User: I have two sequences to work from.
Target, a bacterial gamma-glutamylcyclotransferase (possibly one domain of it): MDPWFNKKFCDRCGKSLADGFSMSRFNTQALCHDCLEEERQHPDYQKAVDAELAALRSGNRNFEGIGWPGKNGRVK
Starting binder, a nanobody: QVQLVESGGGLVQPGGRLRLSCAASGFTSSLLRFQWYRQSPGTERELVAAIWMDDGRTDYGDSVKGRFTISRDNAKTTVYLEMNSLKPEDTATYYCSALDYLYYYWGRGTQVTVSS

Folding the sequences together gives this model.
Amino acid sequence: MDPWFNKKFCDRCGKSLADGFSMSRFNTQALCHDCLEEERQHPDYQKAVDAELAALRSGNRNFEGIGWPGKNGRVK
Amino acid sequence: QVQLVESGGGLVQPGGRLRLSCAASGFTSSLLRFQWYRQSPGTERELVAAIWMDDGRTDYGDSVKGRFTISRDNAKTTVYLEMNSLKPEDTATYYCSALDYLYYYWGRGTQVTVSS
Repeated sequence: MDPWFNKKFCDRCGKSLADGFSMSRFNTQALCHDCLEEERQHPDYQKAVDAELAALRSGNRNFEGIGWPGKNGRVK
Repeated sequence: QVQLVESGGGLVQPGGRLRLSCAASGFTSSLLRFQWYRQSPGTERELVAAIWMDDGRTDYGDSVKGRFTISRDNAKTTVYLEMNSLKPEDTATYYCSALDYLYYYWGRGTQVTVSS
């Protein structure tokens, strides 16, 4: 896995990250703006955010998200 | 436009201390949690400290417990990292980060170098 600050391409679509990026709310991927917007429109978006916040509040530093719903379910 | 601005980094001798600041501006929603991460080239980023903005609850990485303290100002727009008993192993770029219900936000980082 590449270090966070060395990410040059979106982990999901391969688009350049030169224009900015952020962390997925479903897993540990670094995403371009278009993929972040796609995530925000997903019907499970609030579930993913709530699960992440609950894990963080309990002190769980190993929570990797509920997984991006794609082929075969969860994606890391 | 939203912005996180770190300051306070620099060169310090082992055993020294530094205080980092992270000022948030331009946010229209309440930020839920601030955190400091650090990373040296060739390593994965590491959580240093975090603070919840509603109740002030904190979390610390194992390598910094007892030496670093995260705190916030009364306006909940600035967080601080007080770094004591600094070691060469603490040398890294330190990133301020925040999150709300929509996004993670990241600052540009500030360099901390601990060397004789």
Where do they meet?

Reply: On the target, the site combines helix residues L36, R40, Y45, E52, L53, L56 and R57 with loop residues including W4, F5, S22, M23, R25 and R61. It is a greasy patch ringed by arginines. The binder reaches it with all three CDRs and some framework. Numbering is sequential along each chain, not an antibody scheme. Nothing here is measured: the structures are modelled, and binding is judged from those models.

User: The first candidate is Y104V, in CDR3. Does predicted binding to the target go down?

Reply: Yes, it is predicted to go down. The binder's Y104 bonds through its backbone to the target's S22 and packs against M23, R25 and E52. V104 has no contact the model can place reliably. Valine is small and not aromatic, which probably leaves this spot underfilled. The starting design remains the incumbent.

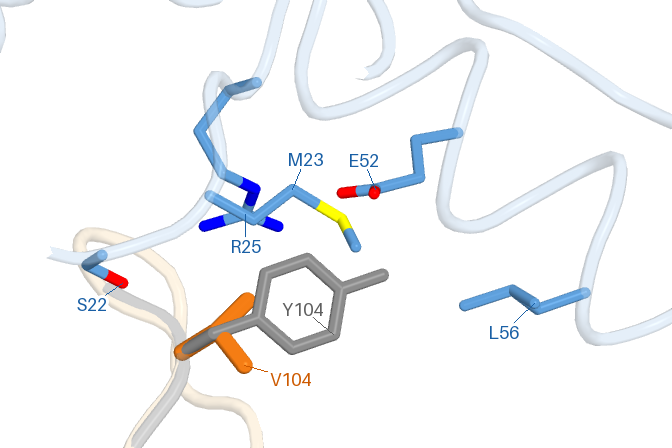
Y104V beside the target's S22, M23, R25, E52 and L56; the old side chain is gray, the new one orange and the target's residues blue. In every panel, a dashed line is a polar contact in that particular model; the text counts only contacts that most of the models share.

User: Imagine a version differing from the incumbent only by R33G in CDR1 and L102I in CDR3. How would its affinity compare?

Reply: Lower, by prediction. R33 rests on the target's L56, and L102 makes a backbone hydrogen bond to Y45. Neither G33 nor I102 is placed with confidence. Glycine has no side chain to cover L56, a likely part of the loss, but the two replacements came together and can't be separated. The incumbent stays.

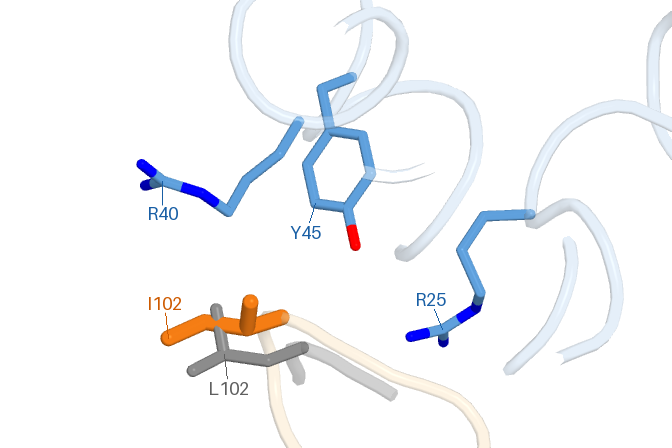
L102I near the target's R25, R40 and Y45.

User: Where does a candidate with W52Y and D54Y, both in CDR2, stand relative to the incumbent?

Reply: Behind it, in the predictions. W52 covers the target's L53, L56 and R57, while D54 forms a salt bridge with R57. Both tyrosines lose any dependable contact. Tyrosine carries no negative charge to pair with R57, which may explain part of the drop; the share due to W52Y is unknown. The incumbent is unchanged.

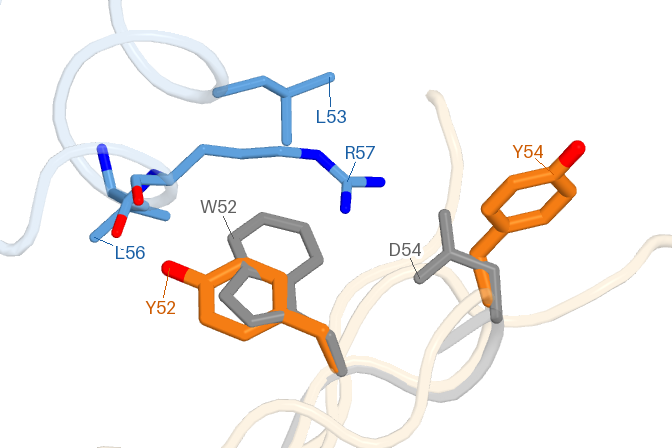
W52Y and D54Y by the target's L53, L56 and R57.

User: Back to position 104, now with Y104W. Does predicted binding go down?

Reply: No, it is predicted to go up. W104 keeps the backbone bond to the target's S22 and the packing on M23 and E52, then adds packing on L56 and a hydrogen bond to E52. Its contact with R25 goes, though neighbouring Y101 now bonds to R25 and Y45 through its backbone. A larger aromatic that can also hydrogen-bond seems to suit this pocket. Y104W is carried forward in the new incumbent.

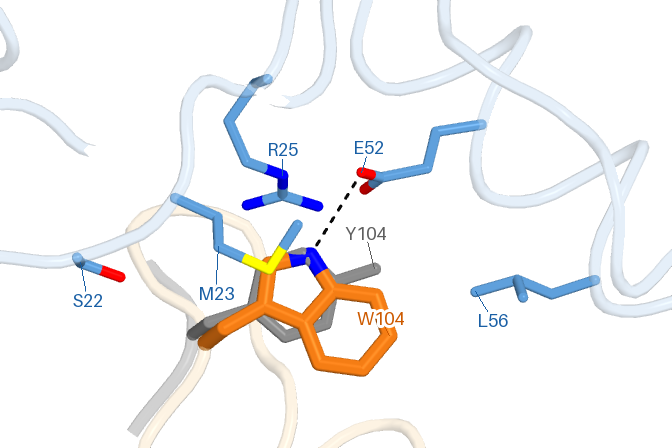
Y104W among the target's S22, M23, R25, E52 and L56.

User: Take that incumbent and change only W52F in CDR2 and D100E in CDR3. How would its affinity compare?

Reply: Much lower, as modelled. W52 had been covering L53, L56 and R57 on the target, and D100 had a backbone bond to R25. Neither new residue holds a confident position. Phenylalanine is smaller than tryptophan, so it may cover less, but both replacements look mild on paper and the contacts don't explain so large a fall. The incumbent stays.

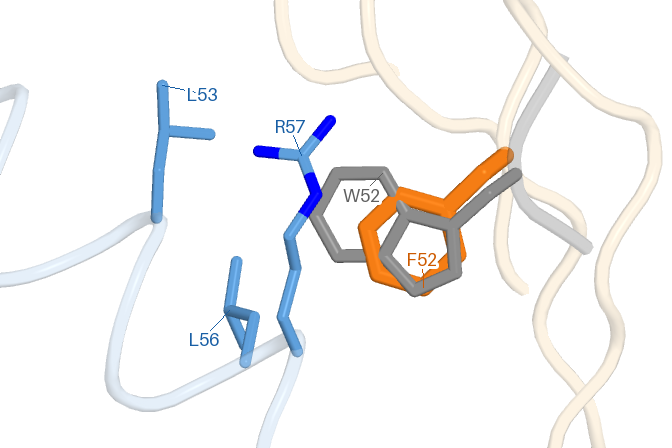
W52F facing the target's L53, L56 and R57.

User: Where does R33Y in CDR1 with R57Q in CDR2 stand relative to the incumbent?

Reply: Ahead, by prediction. R33 only packed on the target's L56; Y33 keeps that and adds a hydrogen bond to R61. The binder's own R57 had no steady partner, whereas Q57 hydrogen-bonds to the target's R57, both backbone and side chain. Removing two positive charges near target arginines plausibly eases repulsion. The pair shares the credit, and both join the incumbent.

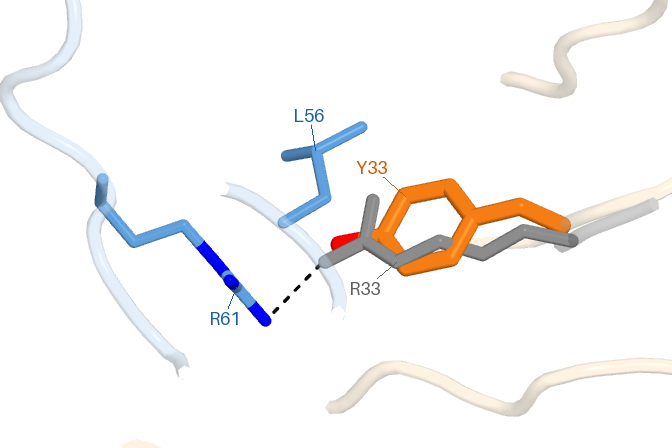
R33Y with the target's L56 and R61.

User: Next, Y33S in CDR1 plus D55Q in CDR2. Does predicted binding go down?

Reply: Yes, and by a wide margin in the model. Y33 was packing on the target's L56 and bonding to R61; D55 was in a salt bridge with R57. Both contacts lose their definition. Serine is too small to replace an aromatic ring, and glutamine is uncharged, so either could contribute. The incumbent is kept.

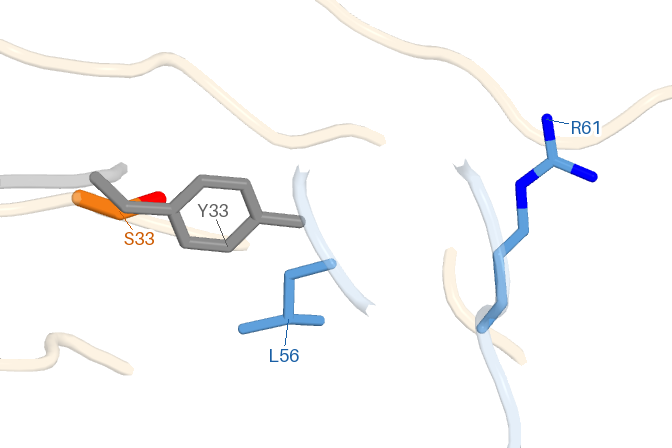
Y33S opposite the target's L56 and R61.

User: Suppose the incumbent changes only by Y33H and, in CDR3, Y101H. How would its affinity compare?

Reply: Far lower, the predictions say. H33 still hydrogen-bonds to the target's R61 but no longer packs on L56. H101 keeps its backbone bond to R25 while losing the one to Y45 and the packing on V49 and L53. Histidine is smaller and more polar than tyrosine, which probably suits these greasy contacts less. Which replacement costs more is unclear, and the incumbent stands.

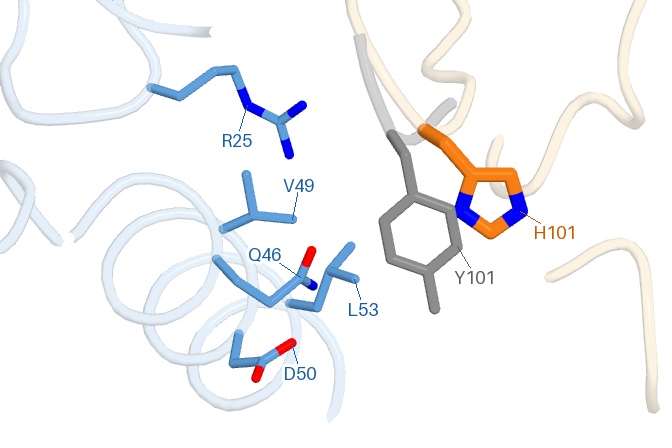
Y101H near the target's R25, Q46, V49, D50 and L53.

User: Where does L99Q, a single replacement in CDR3, stand relative to the incumbent?

Reply: Far behind, as predicted. L99 lies against the target's R25, and Q99 has no contact the model is sure of. Since this is the only change, the loss belongs to it: a polar side chain appears to fit poorly where leucine sat. The incumbent remains.

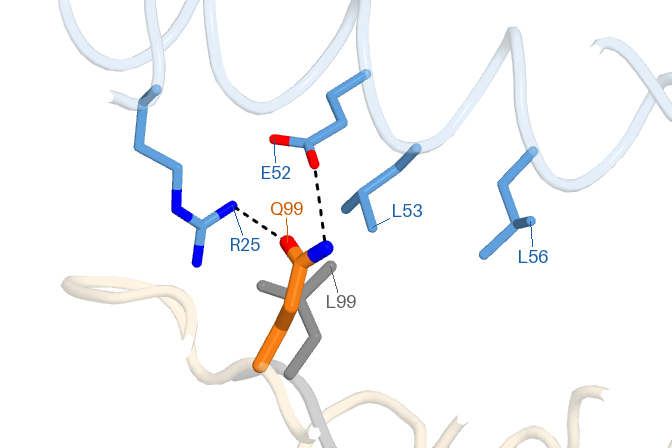
L99Q around the target's R25, E52, L53 and L56.

User: Now D54F alone, in CDR2. Does predicted binding go down?

Reply: Yes, it is expected to fall. D54 pairs with the target's R57 in a salt bridge, and F54 finds no steady partner. Q57 shifts to pack on R57, but Y101 loses L53 and W104 loses M23. Giving up a negative charge beside an arginine is the likely reason. The incumbent is not replaced.

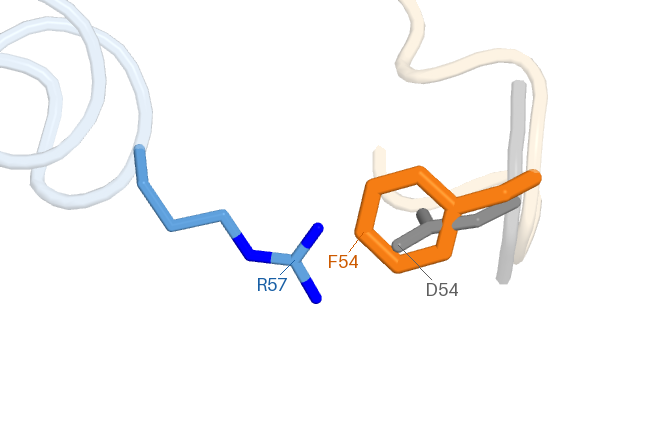
D54F by the target's R57.

User: Imagine the incumbent with only D100H and Y101F, neighbours in CDR3. How would its affinity compare?

Reply: Lower, by prediction. D100 loses its backbone bond to the target's R25. F101 keeps its own backbone bond to R25 but drops the one to Y45 and the packing on V49 and L53. Phenylalanine is just as aromatic as tyrosine, so simple chemistry doesn't account for that lost packing. The incumbent holds.

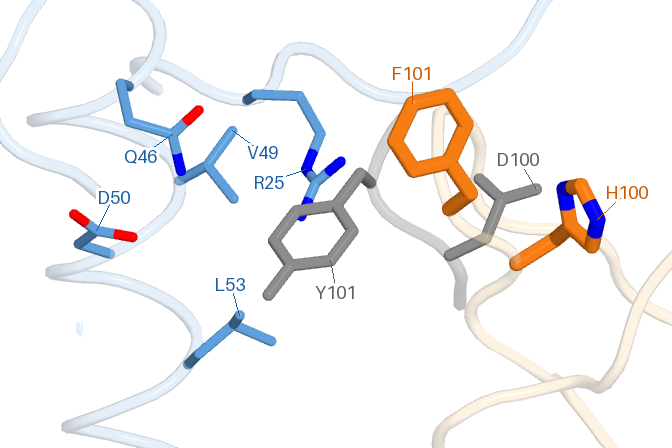
Y101F and D100H near the target's R25, Q46, V49, D50 and L53.

User: Where does Y101R with L102Y, also in CDR3, stand relative to the incumbent?

Reply: Ahead, in the model. R101 keeps only a backbone bond to the target's R25, giving up Y45, V49 and L53. Y102 does more than L102 did: besides packing on R40, it packs on Y45 and bonds to R25 through its backbone. Y103 also gains a hydrogen bond to R40. The added aromatic surface at 102 may outweigh the losses, but the two were not tested apart. Both are carried forward.

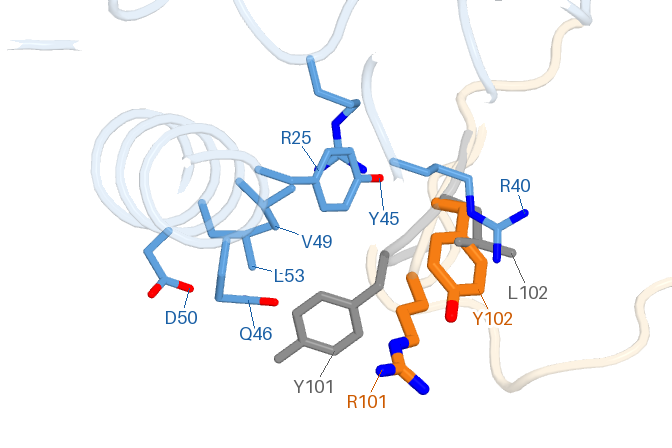
Y101R and L102Y among the target's R25, R40, Y45, Q46, V49, D50 and L53.

User: Then Q57Y in CDR2 with L99T in CDR3. Does predicted binding go down?

Reply: Yes, it is predicted to go down. Y57 packs on the target's R57 but loses both hydrogen bonds Q57 made there. T99 gains a hydrogen bond to R25, and R101 now reaches Q46 and D50. Against that, D54 loses its salt bridge with R57 and Y102 its packing on R40. Threonine is smaller and more polar than leucine, a possible factor. The incumbent stays.

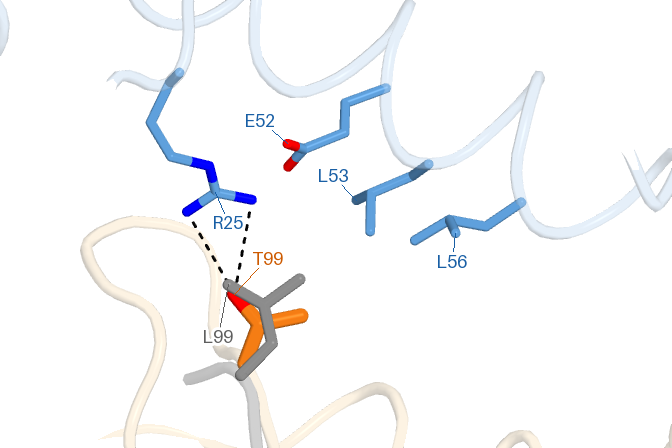
L99T near the target's R25, E52, L53 and L56.

User: Picture the incumbent with only D59W in CDR2 and Y102E in CDR3. How would its affinity compare?

Reply: Much lower, as computed. W59 packs on the target's R61 where D59 had a salt bridge. E102 gains a salt bridge with R40 but loses the packing on Y45 and the backbone bond to R25. One new charge pair evidently doesn't offset the rest, perhaps because glutamate lacks tyrosine's aromatic surface. The incumbent is unchanged.

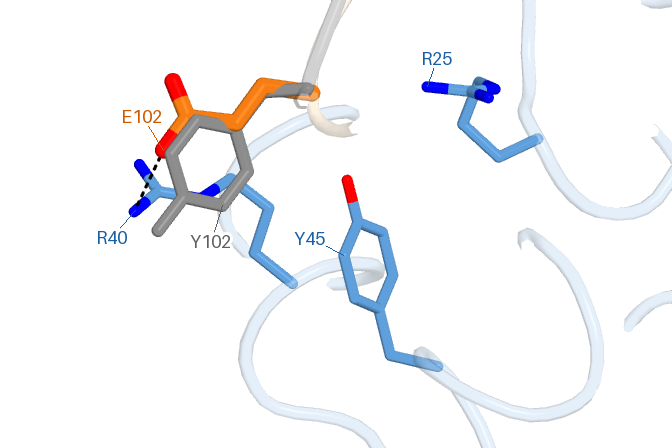
Y102E beside the target's R25, R40 and Y45.

User: Where does D59Y with W104F, again CDR2 and CDR3, stand relative to the incumbent?

Reply: Far behind, by prediction. D59 loses its salt bridge with the target's R61. W104 had bonded to S22 and E52 and packed on E52 and L56; F104 has no reliable contact. Phenylalanine's side chain cannot hydrogen-bond to E52, which may matter, though D59Y shares the blame. The incumbent stays.

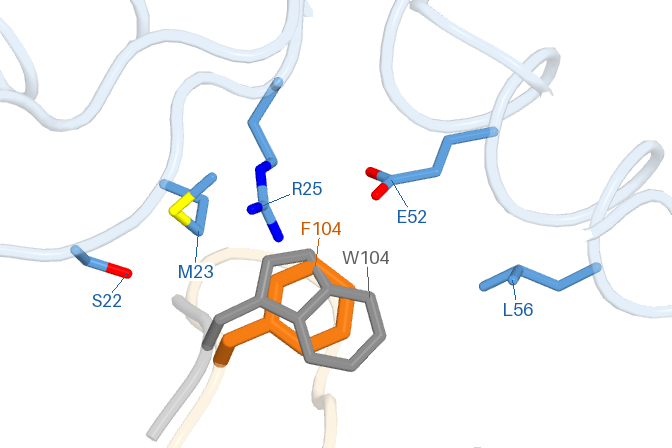
W104F by the target's S22, M23, R25, E52 and L56.

User: And L99Q together with Y103Q, both in CDR3: does predicted binding go down?

Reply: Yes, steeply in the predictions. Q99 hydrogen-bonds to the target's R25, and Q103 still bonds to and packs on R40, but it loses S22 and L36. Elsewhere, Y102 loses its backbone bond to R25. Glutamine has no aromatic ring to cover L36, a plausible part of the cost. The incumbent stands.

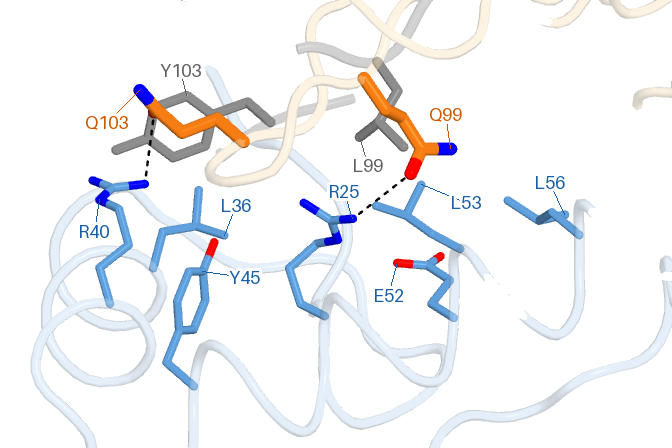
Y103Q and L99Q among the target's R25, L36, R40, Y45, E52, L53 and L56.

User: So which design finishes best?

Reply: The one carrying R33Y, R57Q, Y101R, L102Y and Y104W. It is predicted to bind far better than the start, with moderate confidence in its interface.
Best design: QVQLVESGGGLVQPGGRLRLSCAASGFTSSLLYFQWYRQSPGTERELVAAIWMDDGQTDYGDSVKGRFTISRDNAKTTVYLEMNSLKPEDTATYYCSALDRYYWYWGRGTQVTVSS

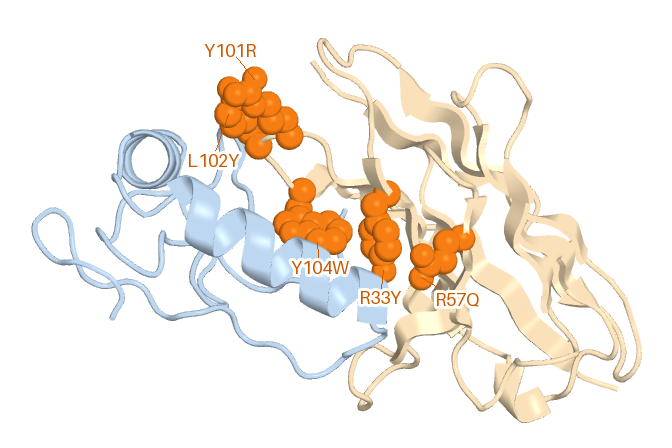
The whole final complex, target pale blue and binder pale orange, with the side chains that differ from the start as orange spheres.

User: What does this target want from a binder, then?

Reply: The predictions favor a large aromatic at 104, best as tryptophan, against S22, E52 and L56 of the target; valine falls short there, and phenylalanine did too, though alongside another change. They favor tyrosine at 33, where glycine, serine and histidine all sat in weaker candidates, and keeping W52 over L53, L56 and R57. Each of those comparisons included a second replacement.

The target's arginines call for negative charge in CDR2. D54 is the clearest case, since losing it alone hurts; D55 and D59 fit the same pattern less certainly. Q57 adds hydrogen bonds to R57.

In CDR3, keep leucine at 99, because glutamine alone is costly there even though the residue touches little. Tyrosines at 102 and 103 suit R40 and its surroundings, and R101 is acceptable beside Y102, though its own value is unproven. Avoid shrinking the aromatics, stripping the aspartates, or trusting one new polar contact to repay lost packing.